The target is a nucleotidyltransferase family protein from a Terriglobus species, possibly one domain of a longer chain. Target sequence: MTHDRALQILREHEPDFKAKSVTHLRLFGSVARDEATNTSDVDVMVDFDPDLTLTLWEMSSVRLDLCDFLSTPVDLVREKTLKPHIRERALREAVLAF

The site on it joins two kinds of surface. Leu54, Leu56, Trp57, Met59 and Leu64 offer greasy contact, while charged residues lie around them: Arg63, Arg78 and Lys80 are positive, Asp65 and Asp68 negative. The binder is a small protein of three helices. Starting binder sequence: SRRRREALQLVEKVKIAFDEAIKNGEYDAQVSQLKSMPVADWYSSEIMSKFFDAITPQLRAYREYKAQ

Computed backbone of the complex, before any changes:
């Protein structure tokens, strides 16, 4: 999965994700750095509406959509669940899809 | 740690319950249960990945059922 292709797909589906209370999606990791291989997962950071009580249903539904749209395994995380060192690195390389 | 073990036990219980619901055609009840389970802030990416792996086949089955 290339950097540009991943962003194109995520941006095309913005309405679908917004309908699920996603406010932002960011790429990070090897795809964001344009260093991904054929075996690389796509690292995606998600923001949800702060008024949403986030449940396993929403998180799993968004992750499944991402896997289907990208046709690639997705590692879906929220910024606040990352350890501080990893979070800081992820935020430095993050690319906003929307 | 105790939190990690409890989370992994919950993953297994959810998987078993969802598998049983599929056998009985009772998808809506199990989906309602997932909608009542908040994502804890301390859930690591490992724990979340195990949840995703455990329920992805069942979630796909549910989507197929709803599409009929």
């Amino acid at each position: 999965m290339t950097h540009d292709r991943a962003l194109q797909i995520l941006r095309e589906h913005e309405p679908d994700f917004k309908a699920k209370s996603v406010t932002h999606l960011r790429l990070f990791g090897s795809v964001a750095r344009d260093e991904a291989t054929n075996t690389s997962d796509v690292d995606v950071m998600v923001d949800f509406d702060p008024d949403l009580t986030l449940t396993l249903w929403e998180m799993s539904s968004v992750r499944l959509d991402l896997c289907d749209f990208l046709s690639t395994p997705v590692d879906l995380v929220r910024e606040k669940t990352l350890k501080p060192h990893i979070r800081e690195r992820a935020l430095r390389e993050a690319v906003l899809a929307f | 740690s105790r939190r990690r073990r409890e989370a992994l036990q919950l993953v297994e219980k959810v998987k078993i319950a969802f598998d049983e619901a599929i056998k009985n055609g009772e998808y809506d009840a199990q989906v309602s249960q997932l909608k009542s389970m908040p994502v804890a802030d301390w859930y690591s990416s490992e724990i979340m990945s195990k949840f995703f792996d455990a329920i992805t086949p069942q979630l796909r089955a549910y989507r197929e059922y709803k599409a009929q």

In the starting model, helix 2 of the binder lies against the target's Trp57, the loop after it runs along Leu54 to Leu56, and helix 3 covers Met59, Ser60 and Leu64. All of this is computed: the structures are models, and each verdict on binding is a prediction drawn from how the modelled interface is rated, not a measurement. Each design below is compared with the parent, the best design so far.

Problem: Leu34 is on helix 2 of the binder; Met37 and Val39 are in the loop that follows. Is this binder improved by L34M, M37E and V39T together?

Solution: It appears not; predicted binding worsens, and the parent stays. Met37 packs on the target's Leu56 and pairs with it backbone to backbone; Glu37 loses both and only grazes Thr55 and Leu56. Thr39 keeps the backbone bond to Leu54 and adds a hydrogen bond to the backbone of Thr55, but no longer packs on Leu54. Met34 still packs on Trp57 and reaches Leu56. A charged Glu probably suits greasy Leu56 poorly, though the three substitutions can't be separated.

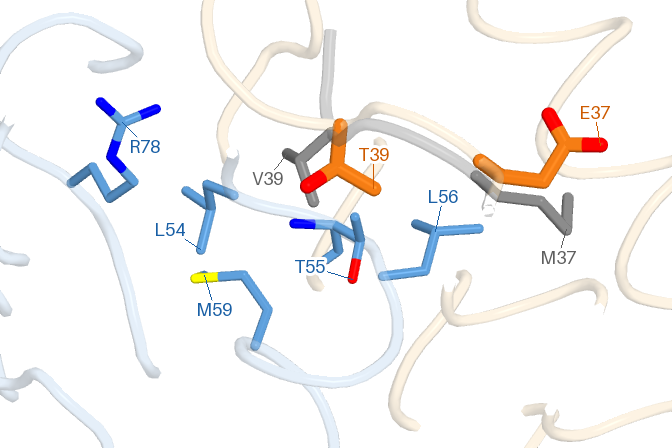
Close-up of M37E and V39T near the target's Leu54, Thr55 and Leu56, with the old side chains gray, the new ones orange and the target's residues blue. These views use one predicted model apiece and draw its polar contacts as dashes; the text goes by what most predictions agree on, which may be fewer bonds.

Problem: Ala40 is in the binder's loop, and Met48 and Asp53 are on helix 3. Would A40S, M48I and D53F hurt how this binder sticks to the target?

Solution: Yes, they are predicted to hurt, so none is kept. Met48 packs on the target's Leu56 and Met59, whereas Ile48 has only a slight touch on Met59. Asp53 lightly touches the target's Arg63, and Phe53 has no lasting contact. Position 40 hardly changes. Ile is shorter than Met, which may explain the lost packing, but the blame can't be divided among the three.

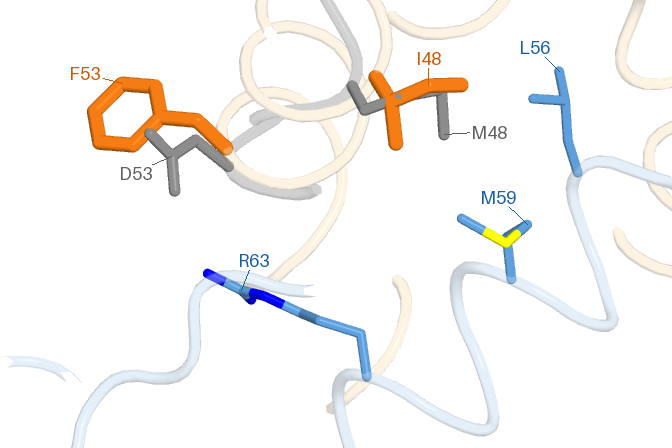
Close-up of M48I and D53F near the target's Leu56, Met59 and Arg63.

Problem: Asp19 is on helix 1 of the binder. Should D19E be avoided?

Solution: No, it is predicted to boost binding, and Glu19 joins the parent. Neither side chain has a steady contact with the target, and the charge is the same. The contacts don't explain the gain.

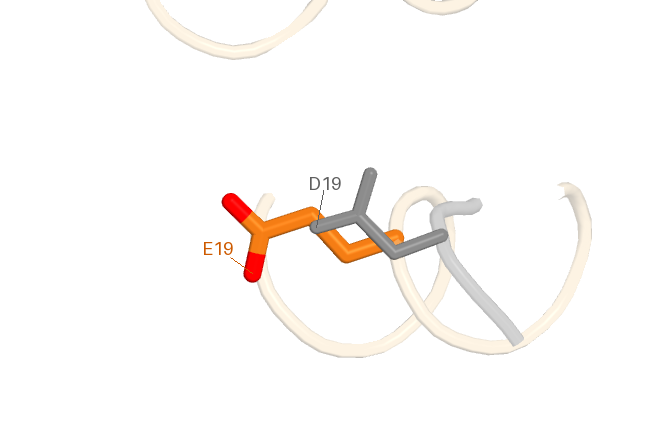
Close-up of D19E on helix 1 of the binder, with no target residue near enough to draw.

Problem: The next design returns to the end of helix 2 and the loop. Is this binder improved by L34F and V39S?

Solution: It appears not; predicted binding worsens greatly, and the parent stays. Phe34 packs on the target's Leu56 and Trp57, just as Leu34 does. Ser39 keeps its backbone bond to Leu54 but loses the packing on Leu56. Elsewhere, the binder's Met37 comes off Leu56 and Phe52 comes off Leu76, while Tyr43 gains packing on Leu56. Small, polar Ser probably covers this greasy stretch less well than Val, but the pair was tried only together.

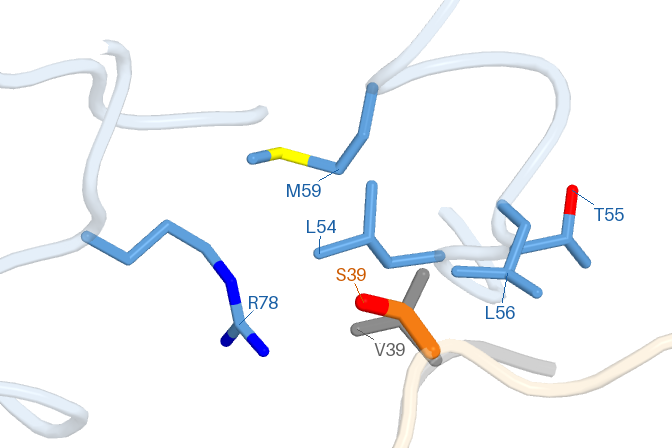
Close-up of V39S near the target's Leu54, Thr55 and Leu56.

Problem: Val31 is on helix 2 of the binder, facing the target's Trp57. Would V31E hurt how this binder sticks to the target?

Solution: No, it should help, and by a large margin; Glu31 joins the parent. This substitution stands alone, so the predicted gain is its own. Both Val and Glu pack on Trp57, and the one other change is that the binder's Ile55 now packs on Leu56. That is little to account for so large a gain, and the contacts leave most of it unexplained.

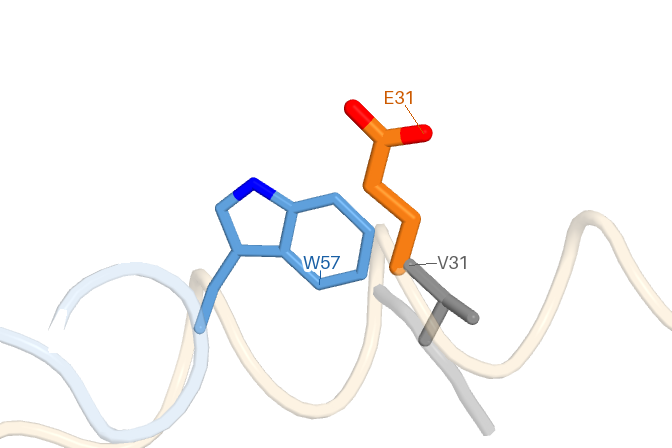
Close-up of V31E beside the target's Trp57.

Problem: The same position can be made smaller and neutral. Should E31A be avoided?

Solution: Not necessarily; it is predicted to be neutral, and the parent keeps Glu31 for now. Ala31 still packs on the target's Trp57. Since Ala does about as well as Glu, a charge here is probably not what matters; both look preferable to the original Val.

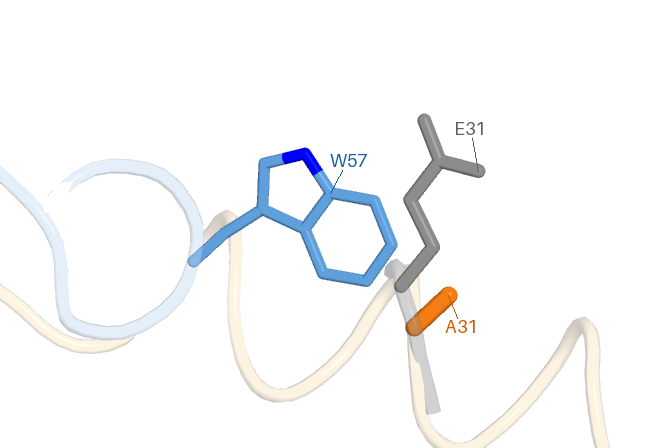
Close-up of E31A beside the target's Trp57.

Problem: Arg63 is on helix 3 of the binder. Is this binder improved by R63M?

Solution: It appears not; predicted binding worsens greatly, and Arg63 stays. Arg63 packs on the target's Leu64, forms a salt bridge with Asp65 and hydrogen-bonds to the backbone of Ser61. Met63 gives up all three and packs on Trp57 instead. The binder's Phe52 and Ile55 also lose contacts, with Leu76 and Leu56, while Met48 regains Leu56. A greasy side chain probably fits poorly beside polar Ser61 and charged Asp65.

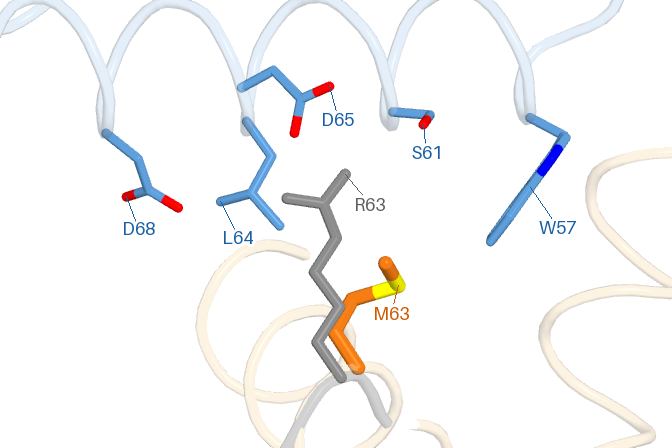
Close-up of R63M near the target's Trp57, Ser61, Leu64 and Asp65.

Problem: Gln58 is also on helix 3 of the binder. Would Q58L hurt how this binder sticks to the target?

Solution: No, there is likely no real effect, and the parent is unchanged. Neither Gln58 nor Leu58 holds a steady contact with the target, which fits the flat result. The binder's Arg63 does gain a salt bridge with Asp68, with no predicted benefit overall.

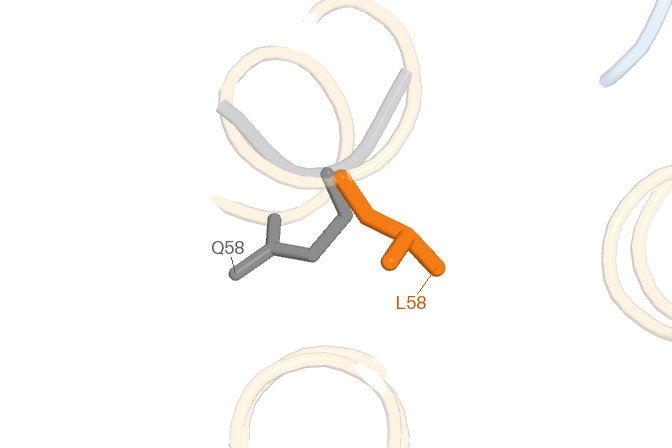
Close-up of Q58L on helix 3 of the binder, with no target residue near enough to draw.

Problem: Gln33 is on helix 2 of the binder. Should Q33V be avoided?

Solution: Yes, predicted binding drops sharply, and Gln33 stays. Neither side chain touches the target steadily, so any effect must be indirect. Elsewhere, the backbone of Ala40 loses its hydrogen bond to the target's Arg78, Phe52 leaves Leu76 and Ile55 leaves Leu56. Asp53 gains a salt bridge with the target's Arg63, while the binder's Arg3 comes near Lys83, a like charge. Why this position should matter so much is not clear from the contacts.

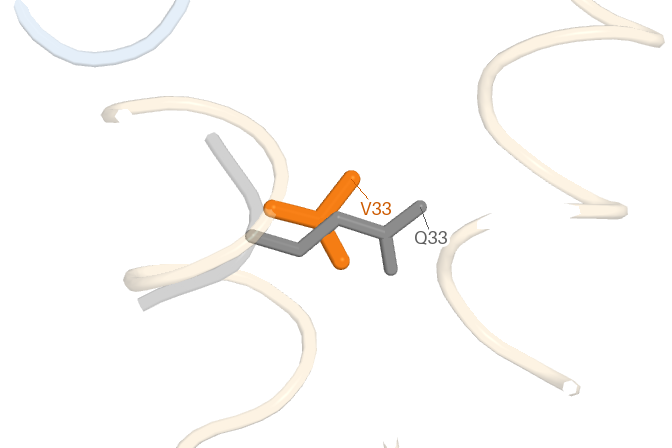
Close-up of Q33V on helix 2 of the binder, with no target residue near enough to draw.

Problem: Glu20 is on helix 1 of the binder, Glu31 on helix 2 and Ser45 on helix 3. Is this binder improved by E20L, E31A and S45P together?

Solution: It appears so, and all three join the parent. Ser45 only grazes the target's Val77, Thr81 and Leu82, but Pro45 packs on Val77 and Thr81. Ala31 keeps its packing on Trp57, and position 20 has no steady contact before or after. E31A alone was predicted neutral, so the gain may owe more to the other two. Pro is less polar than Ser, which probably suits Val77, but S45P was not tried alone.

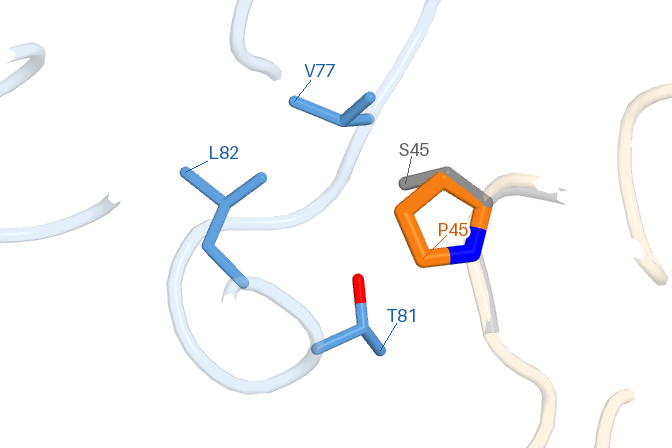
Close-up of S45P near the target's Val77, Thr81 and Leu82.

Problem: Tyr43 is in the binder's loop and Gln58 on helix 3. Would Y43L and Q58L hurt how this binder sticks to the target?

Solution: Yes, they are predicted to hurt badly, and the parent stays. Tyr43 lightly touches the target's Arg78 and Thr81; Leu43 keeps only Thr81. The backbone of Ala40 loses its bond to Arg78, and Met48 loses Met59. New salt bridges from the binder's Asp41 to Arg78 and Asp53 to Arg63 don't make up for it. Q58L was neutral alone in an earlier parent, so suspicion falls on Y43L, without proof.

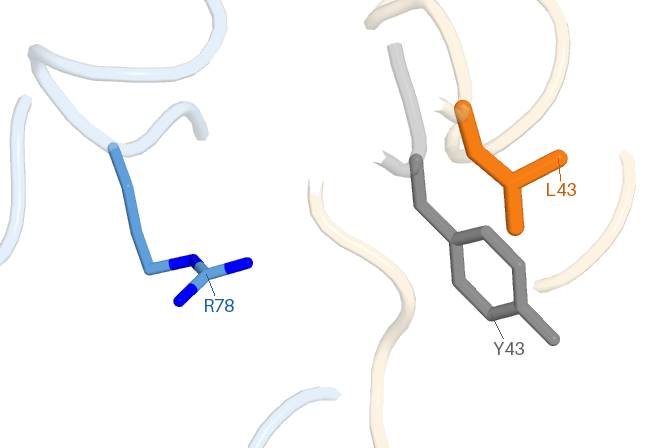
Close-up of Y43L near the target's Arg78.

Problem: Lys13 and Val14 are neighbors on helix 1 of the binder. Should K13E and V14I be avoided?

Solution: Not necessarily; the pair is predicted to be neutral, and neither is kept. Position 13 has no steady contact with either residue, and Ile14 merely brushes the target's Leu56. Leu34 stops packing on Leu56, and the binder's Arg63 loses its hydrogen bond to the backbone of Ser61, yet the prediction hardly moves.

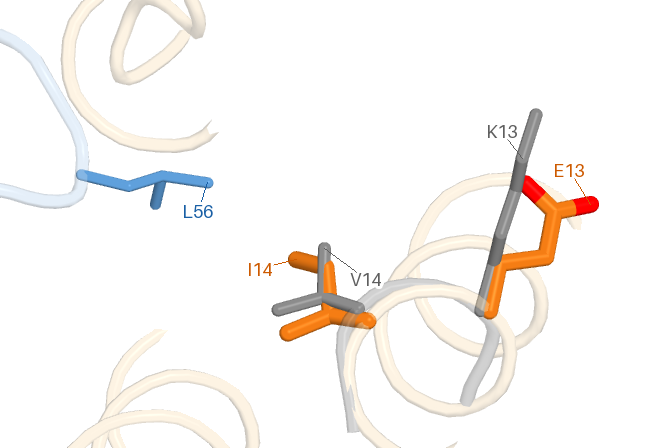
Close-up of K13E and V14I near the target's Leu56.

Problem: K13E can also be paired with a change at Phe18, further along helix 1. Is this binder improved by K13E and F18N?

Solution: It appears so, and both join the parent. Neither position has a steady contact with the target, before or after. The contacts lost elsewhere are the same two as in the previous design, so they don't explain the gain. K13E brought no benefit beside V14I, which hints at F18N, but the pair was not split.

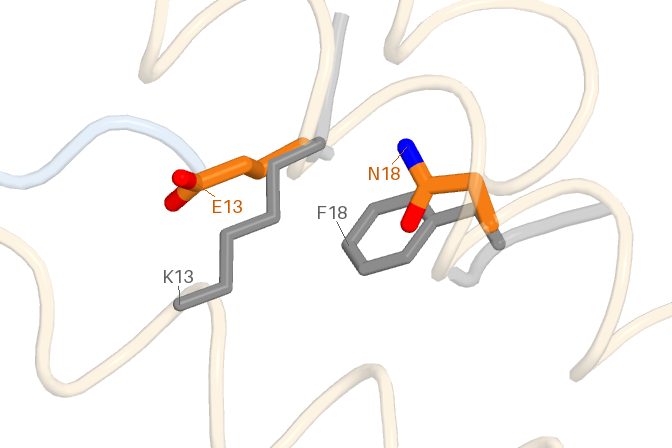
Close-up of K13E and F18N on helix 1 of the binder, with no target residue near enough to draw.

Problem: Tyr43 is in the loop, and Leu59 and Arg63 are on helix 3 of the binder. Would Y43D, L59F and R63W hurt how this binder sticks to the target?

Solution: Yes, they are predicted to hurt badly, and the parent stays. Phe59 keeps all of Leu59's packing, on the target's Trp57, Ser60, Ser61 and Leu64. Asp43 loses the light touch on Arg78. Trp63 has no steady contact, where Arg63 packs on Leu64 and pairs with Asp65. Bulky, mostly greasy Trp is probably a poor match for this polar edge, but the three came together.

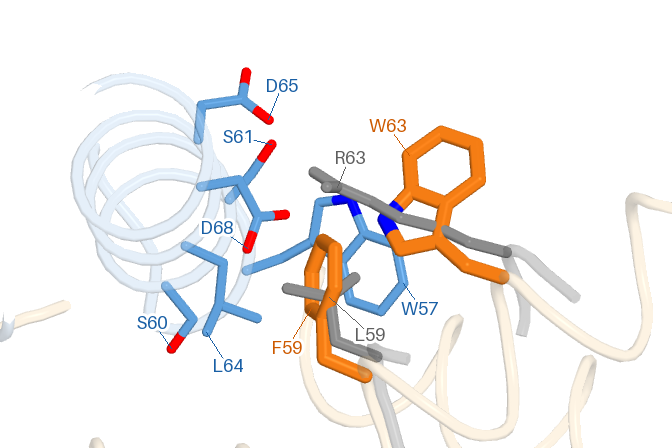
Close-up of L59F and R63W near the target's Trp57, Ser61, Leu64 and Asp65.

Problem: Lys35 ends helix 2 of the binder, and Pro38 and Val39 are in the loop. Should K35L, P38Y and V39P be avoided?

Solution: Yes, predicted binding drops sharply, and none is kept. Leu35 packs on the target's Trp57, as Lys35 does, and adds Leu56. Tyr38 gains packing and a backbone bond with Leu56, but Met37 loses its own. Pro39 loses the backbone bond to Leu54 and most of Val39's packing, while Ala40 takes up a bond to Leu54. Ala31 and Leu34 both come off Trp57. The loop seems to have shifted along the target, and no single substitution can be blamed.

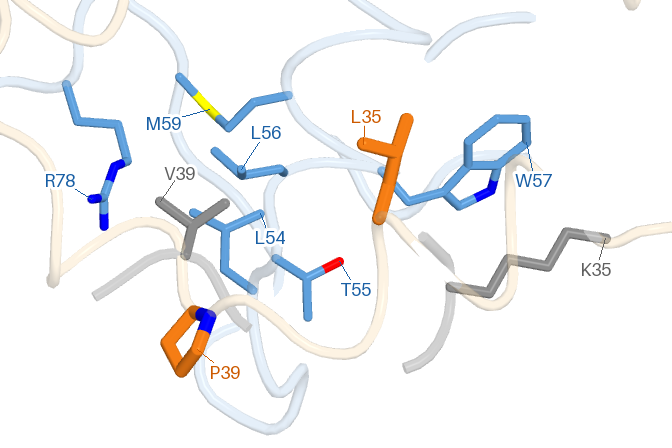
Close-up of K35L and V39P near the target's Leu54, Thr55, Leu56 and Trp57.

Problem: Arg63 of the binder can also become a smaller polar residue. Is this binder improved by R63N?

Solution: It appears not; nothing much changes in the prediction, and Arg63 stays. Asn63 only grazes the target's Leu64 and loses the salt bridge with Asp65. It also removes a positive charge from near the target's Lys20, which may offset the loss.

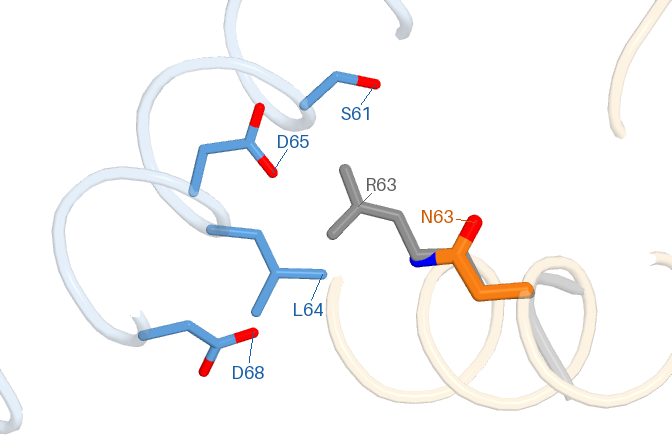
Close-up of R63N near the target's Ser61, Leu64 and Asp65.

The best design overall is therefore the parent that carries K13E, F18N, D19E, E20L, V31A and S45P. It is predicted to bind far better than the starting binder. Final binder sequence: SRRRREALQLVEEVKIANELAIKNGEYDAQASQLKSMPVADWYSPEIMSKFFDAITPQLRAYREYKAQ

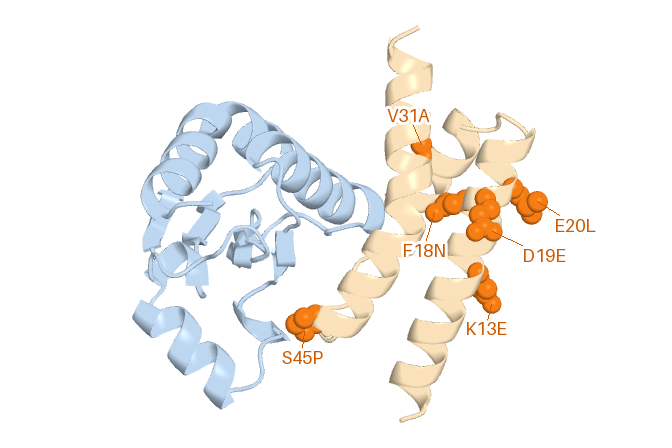
The whole final complex, with the target pale blue, the binder pale orange and the side chains that differ from the start shown as orange spheres.

What does this target want from a binder? Against Trp57, the predictions favor Ala or Glu at position 31 over Val, with Leu34 and Lys35 alongside. Along Leu54 to Leu56, they favor Met37 and Val39, greasy side chains whose backbones also bond to the target; Thr, Ser and Pro at 39 all came in losing designs, though never alone. Helix 3 needs greasy side chains over Leu56, Met59 and Leu64, supplied by Met48, Phe51, Phe52, Ile55 and Leu59. Pro45 looks useful beside Val77 and Thr81, and Tyr43 is best left alone, since both designs that changed it fell far behind.

At the charged rim, Asp41 pairs with Lys80 and Arg60 with Asp68, sensible matches that were not tested by substitution. Position 63 accepts Arg or Asn, but Met is predicted to be costly, and Trp appeared in a losing design. Positions without target contact still count: Glu19 helps and Val33 hurts, for reasons the contacts don't show. The predictions favor keeping the greasy center covered, matching charges at the rim, and avoiding greasy side chains at position 63.